# Shaping a minibinder against a VOC domain-containing protein

The target is a VOC domain-containing protein from Methanobacteriaceae.

Target sequence: MKIKYNTMIVKNMDESLKFYTETLDFEIDSQYDLPQAKIILLKGEGDAMIELIQNKVHETGLYSIGMDVEDMNAEVEKLKSRGIEFVMEPVDINAGSMALFKDPNGVNIVLVKHS

Starting minibinder: GKEEVIELLRELAPESGDKEAADYIIEYLEENEDEVELIEEFIKAAKKKKVKNALKLIRTAIENGISLYEFYIIFR

In silico complex, binder last:
Amino acid sequence: MKIKYNTMIVKNMDESLKFYTETLDFEIDSQYDLPQAKIILLKGEGDAMIELIQNKVHETGLYSIGMDVEDMNAEVEKLKSRGIEFVMEPVDINAGSMALFKDPNGVNIVLVKHS
Amino acid sequence: GKEEVIELLRELAPESGDKEAADYIIEYLEENEDEVELIEEFIKAAKKKKVKNALKLIRTAIENGISLYEFYIIFR
Repeated sequence: MKIKYNTMIVKNMDESLKFYTETLDFEIDSQYDLPQAKIILLKGEGDAMIELIQNKVHETGLYSIGMDVEDMNAEVEKLKSRGIEFVMEPVDINAGSMALFKDPNGVNIVLVKHS
Repeated sequence: GKEEVIELLRELAPESGDKEAADYIIEYLEENEDEVELIEEFIKAAKKKKVKNALKLIRTAIENGISLYEFYIIFR
């Protein structure tokens, strides 16, 4: 599997955006303004992105790590055989499927298969 | 509003296993009125993008405390 997204909950989007774009030279890939949240995806030189989310609900810090998988069923079977208990079993989405489990620290590990 | 979200939920789950998911979400919103706007926005985005199993996804996220914003970027 390949790391695709790293999601952080931030306290102040303007401050975080300035840090990543001005200090670290990241570029804004996309931006979404939703009723109770702001989401910004940032890209650097590699394929993996940083996702920043500001909302009223979650504490700041690392929230989730998104992983691209080539074969969802094979990956899920392998992880289950290794003792993983999925919080969310594979669910079909518009562009493929998605599954979720927790790492030992409570970080959400999100598996995504693109169609 | 709340009544509009309930109508959207029932529209998306007319006679399938999704009816159980819709009922679950409606009951959840009755006790969590501060999340009505978030759920409404997600339902509208899912409907516009014709997302399969959208109601089951919403229910699963609620049951497991998963942020719906985690899924929103996947629908872009």

All structures and binding effects described here are computed, not measured.

## Binder helices 4 and 5

After the first round's mutations, E37I/L57F/F75W, the binder is predicted to match the starting design in affinity. In helix 4, F57 extends leucine's contact with target M88 to V91 and M98, while I37 settles against target P35 and W75 reaches target N94. The added bulk brings no net benefit, and the starting design remains the current lead.

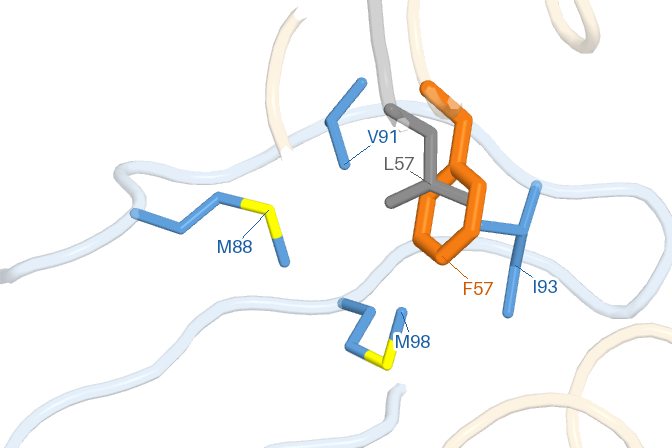
L57F near target M88, V91, I93 and M98, with the old side chain gray, the new one orange and target residues blue. Only one of the repeated predictions is pictured each time, with dashes for its possible hydrogen bonds; the text goes by what most predictions agree on, which may be fewer bonds.

Modeling suggests that L57I, in round 2, raises affinity, making it the current lead. The side chain trades target M88 for V91, and binder E70 no longer sits close to the like charge of target E51. The branched isoleucine may reseat the binder in a way that eases this repulsion.

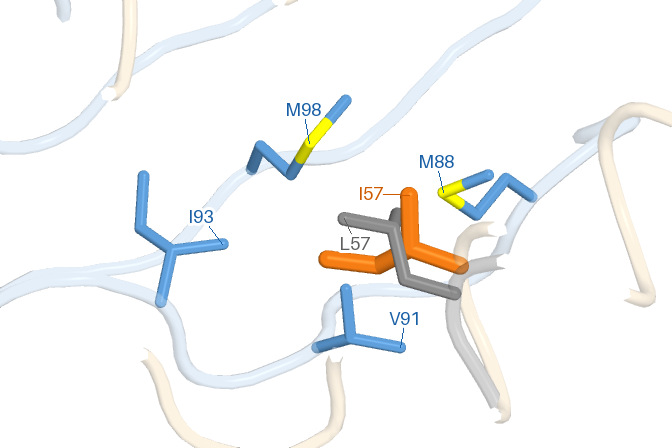
L57I near target M88, V91, I93 and M98.

Round 3, I57F/E70Q/F71T, merits a look because it sharply impairs predicted binding, leaving no reliable pose. In the current lead, which stands, E70 hydrogen-bonds to target S64 and F71 rests against target M98 and L100. Small, polar threonine would cover that hydrophobic patch poorly, although the other mutations may share the blame.

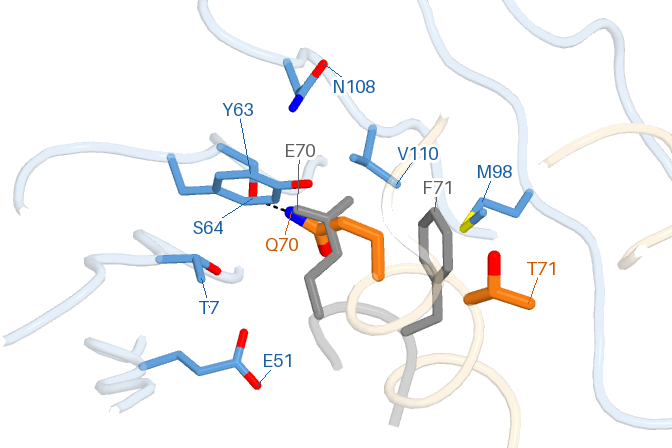
E70Q and F71T near target E51, Y63, S64, M98 and V110.

After R76H in round 4, the binder shows a computed gain in affinity and becomes the current lead. The terminal arginine's salt bridge with target D29 disappears, and histidine finds no stable partner. Elsewhere, binder K52 gains a backbone hydrogen bond to target N94 and F71 regains target M88, but the local contacts do not explain the improvement.

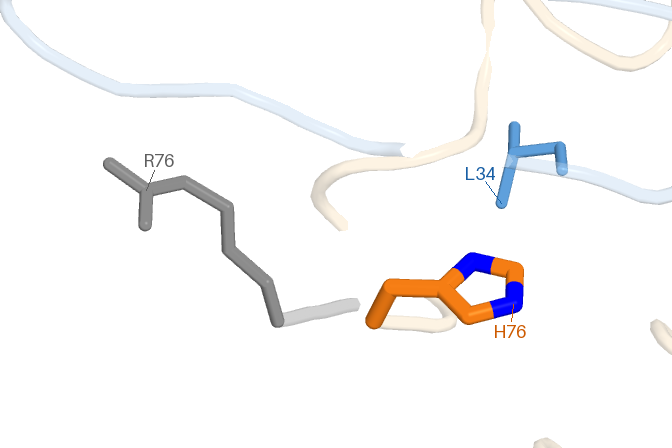
R76H near target L34, with the old binder superimposed on the new pose.

Modeling indicates that Y69S/E70I/I73P, all in helix 5, strengthens binding in round 5, and the set is carried forward. S69 gives up tyrosine's contacts with target L34 and A37, keeping I39 and adding I53. I70 exchanges a hydrogen bond to target S64 for packing against Y63 and S64, and P73 meets target Y32 and L41. Binder V36 and E37 also gain backbone hydrogen bonds to target Q36. Removing a charge and a bulky ring may allow a closer fit, but no mutation is tested alone.

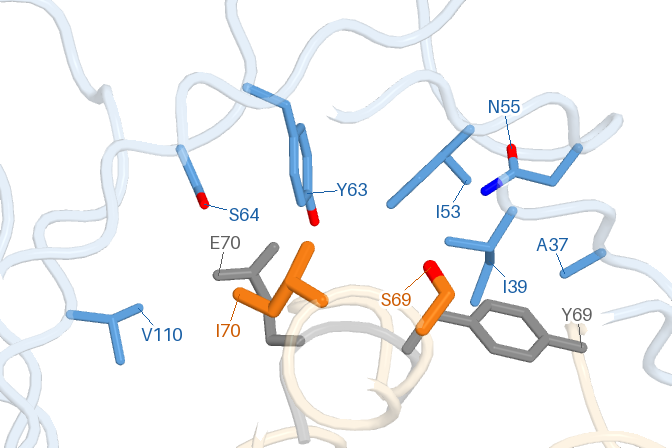
E70I and Y69S near target A37, I39, I53, Y63 and S64.

## The loops flanking helix 4 and their neighbors

Round 6, A45L/V51D, is worth examining because it improves predicted binding, giving a new current lead. Position 45 has no lasting target contact as either residue. Loop residue V51 only grazes target N94, whereas D51 lies against it and hydrogen-bonds to its backbone. Aspartate is a good acceptor for a loop amide and the likelier contributor, though the pair is not separated.

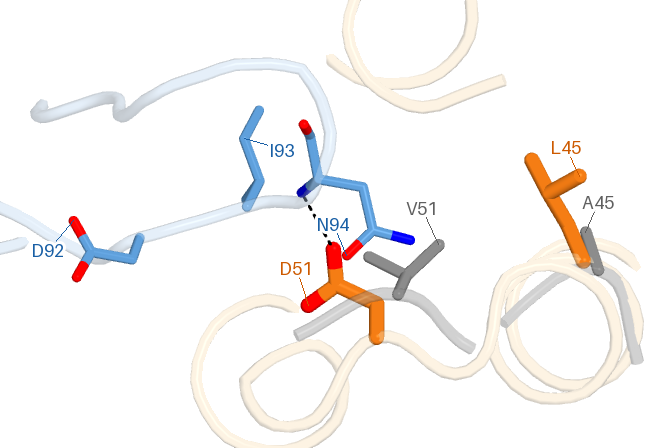
V51D and A45L near target D92, I93 and N94.

After I57K/I66L/F75Y in round 7, the binder suffers a large predicted loss of affinity, has no credible pose and is set aside. In the current lead, I57 contacts target M88, V91 and M98, I66 contacts L100, and F75 contacts I93. All these partners are nonpolar, so lysine's charge is the most obvious suspect.

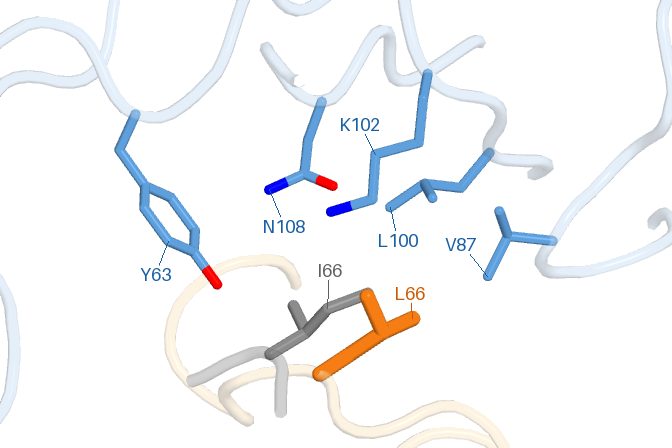
I66L near target Y63, V87, L100, K102 and N108.

Modeling suggests that L38R/G65L/Y72A, in round 8, weakens binding severely; no dependable pose emerges, and the current lead stands. There, L38 in helix 3 and Y72 in helix 5 both cover target L34, with Y72 also meeting Y32. Arginine and alanine would be poor replacements for that hydrophobic cover, and leucine may strain the loop where G65 skirts target H58 and Y63.

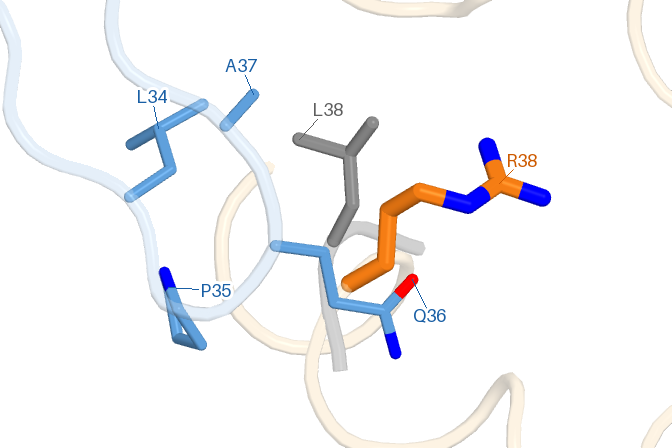
L38R near target L34, P35, Q36 and A37.

Round 9, I66A, is informative because it reduces predicted binding, and it is not kept. Isoleucine, in the loop before helix 5, packs against target L100, whereas alanine merely brushes Y63 and N108. Binder F71 loses L100 too, suggesting that position 66 needs enough hydrophobic bulk to hold this patch together.

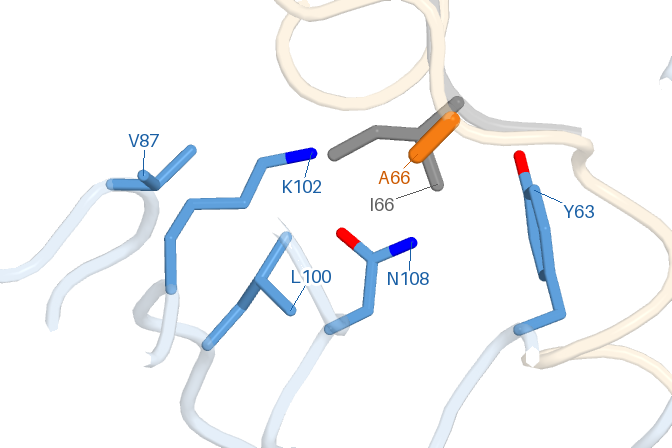
I66A near target Y63, V87, L100, K102 and N108.

After T60V/N64M/I66K in round 10, computed affinity falls far below that of the current lead, which is retained. Binder T60 and N64 had rested on target V87, with T60 also touching M88, but the variant cannot be placed with confidence. K66 would bring a positive charge beside target L100 and K102, a plausible but unisolated cause.

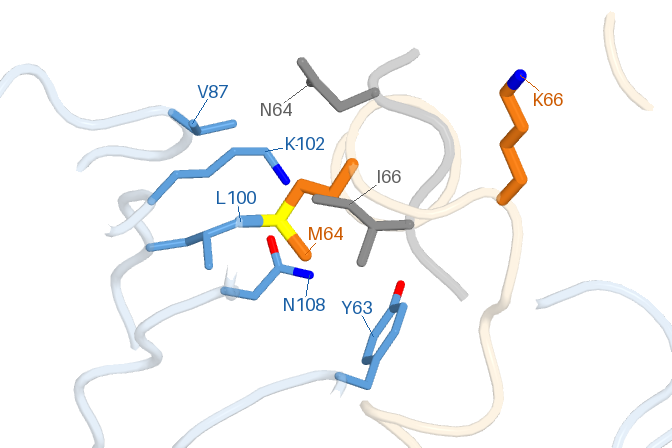
I66K and N64M near target Y63, V87, L100, K102 and N108.

## The margins and the helix 5 face

Modeling indicates that K2L, in round 11, preserves affinity, and the current lead is unchanged. Neither residue at this helix 1 position engages the target. Contacts shift elsewhere, with gains at target M98 and lost backbone hydrogen bonds to target Q36, to no net effect.

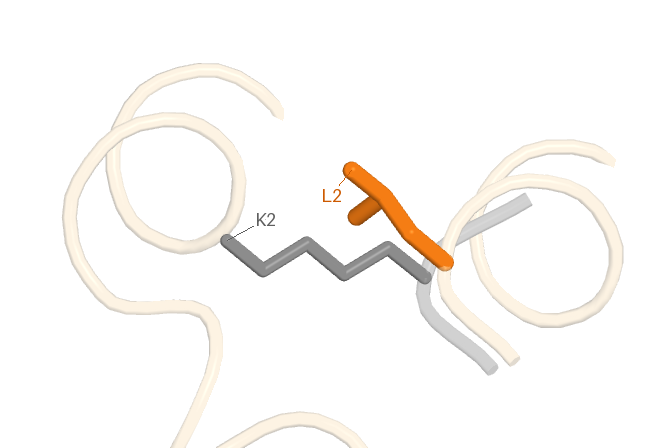
K2L, with no target residue close enough to be drawn.

Round 12, F71W/P73F, deserves attention because it greatly impairs predicted binding, and it is discarded. W71 keeps target M98 and L100 but loses M88 and V110, while F73 gives up target I39 and reaches Y5 and E51. Binder V36 and E37 lose their backbone hydrogen bonds to target Q36. The larger, rigid rings may wedge helix 5 out of its best position.

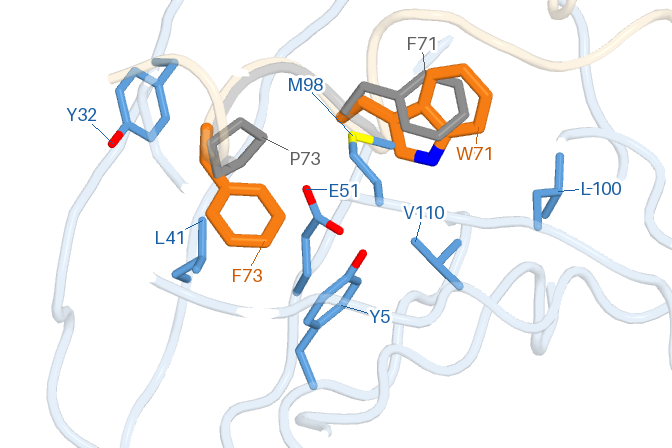
P73F and F71W near target Y5, Y32, L41, E51, M98 and L100.

After V5A/T60I/F75L in round 13, the binder is expected to gain affinity and becomes the current lead. Position 5 stays clear of the target, I60 keeps threonine's contacts with target V87 and M88, and L75 keeps phenylalanine's with I93. Binder K56 and I74 pick up target V91 and M98, respectively. Isoleucine plausibly suits its nonpolar partners better than threonine does, but the credit cannot be divided.

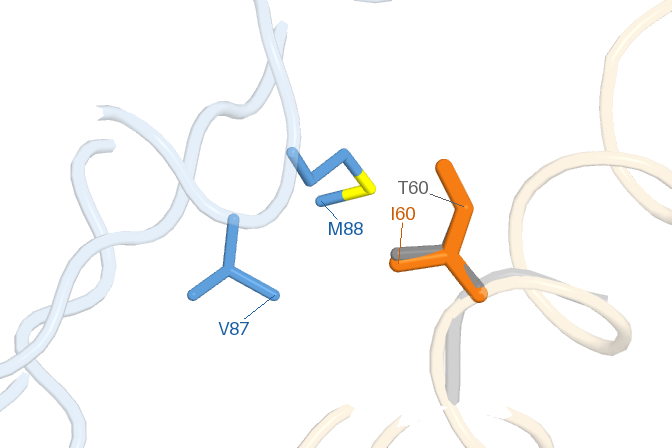
T60I near target V87 and M88.

Modeling suggests that N53E, in round 14, lowers affinity, so asparagine stays. This loop residue touches target V91 and hydrogen-bonds to the backbone of D92. Glutamate lies against both but loses the bond, probably because it cannot donate hydrogen as an amide can; its charge may also repel D92.

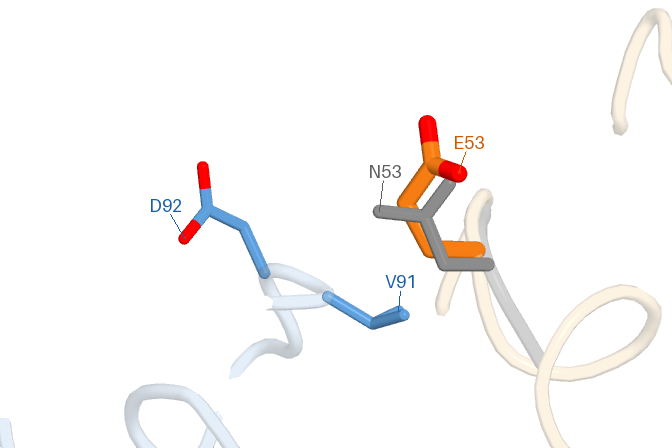
N53E near target V91 and D92.

Round 15, F42V, is of interest because it leaves predicted binding about level, and the current lead stays. The helix 3 phenylalanine only skims target L34, and valine makes no consistent contact, so the ring appears to contribute little.

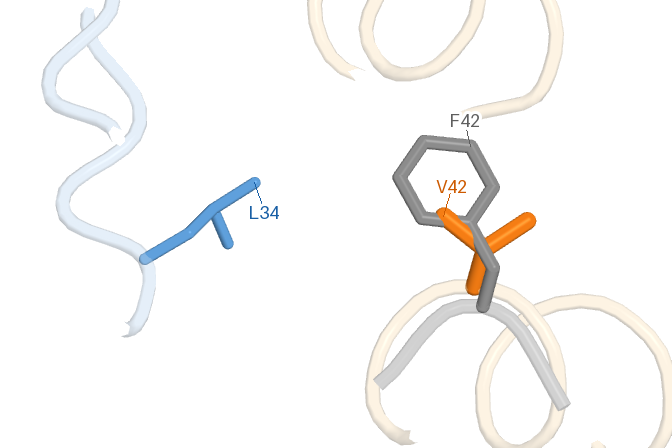
F42V near target L34.

After V36Q/E41R/P73K in round 16, the binder shows a predicted gain in affinity and takes over as the current lead. Binder Q36 retains the backbone hydrogen bond to target Q36, and R41 adds target L34 to its contact with P35. K73 leaves target Y32, lies along Y5 and L41, and forms a salt bridge with E51. A flexible chain ending in a positive charge suits that mixed surface, though its share of the gain is unknown.

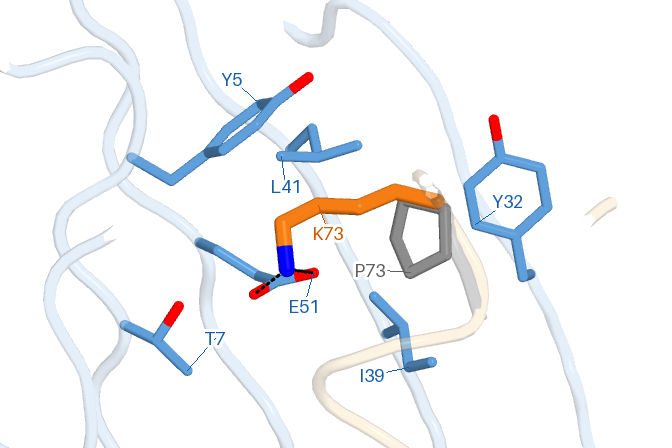
P73K near target Y5, Y32, L41 and E51.

Modeling indicates that N64V/I66D/Y72L, in round 17, costs a great deal of affinity and leaves no trustworthy pose, so it is dropped. In the current lead, N64 touches target V87, I66 meets L100 and N108, and Y72 covers Y32 and L34. Aspartate would replace hydrophobic packing with a charge, and leucine would remove an aromatic contact; either could matter.

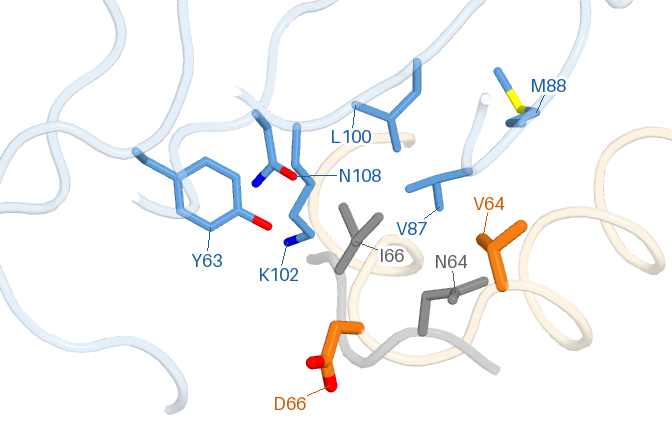
I66D and N64V near target V87, M88, L100, K102 and N108.

## What the target wants from a binder

The best design overall comes from round 16 and accumulates the mutations of rounds 2, 4, 5, 6, 13 and 16. It is predicted to bind far better than the starting design, through a confidently modeled interface in which H76 now hydrogen-bonds to target Y32.

Final minibinder: GKEEAIELLRELAPESGDKEAADYIIEYLEENEDEQELIERFIKLAKKKKDKNALKIIRIAIENGISLSIFYKILH

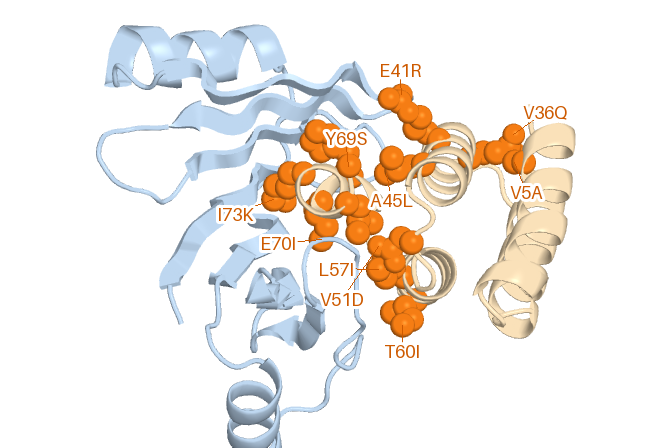
The final complex, with the target pale blue, the binder pale orange and side chains that differ from the start as orange spheres.

The predictions favor hydrophobic side chains of suitable size at the center: binder I57 and I60 against target V87, M88, V91 and M98; I66 and F71 against L100; and L75 against I93. Binder L38 and Y72 cover target L34, while small S69 and uncharged I70 sit by target I53 and Y63. Around this core, they favor specific polar partners: binder D51 and N53 for the backbone of target N94 and D92, K73 for target E51, and backbone hydrogen bonds between helix 3 and target Q36.

The clearest mutations to avoid are shrinking binder position 66 and making position 53 acidic, each predicted to weaken binding on its own. Evidence from combined mutations also argues against charges at binder positions 38, 57 and 66, replacing F71 or Y72, and enlarging positions 71 and 73 together with rigid rings.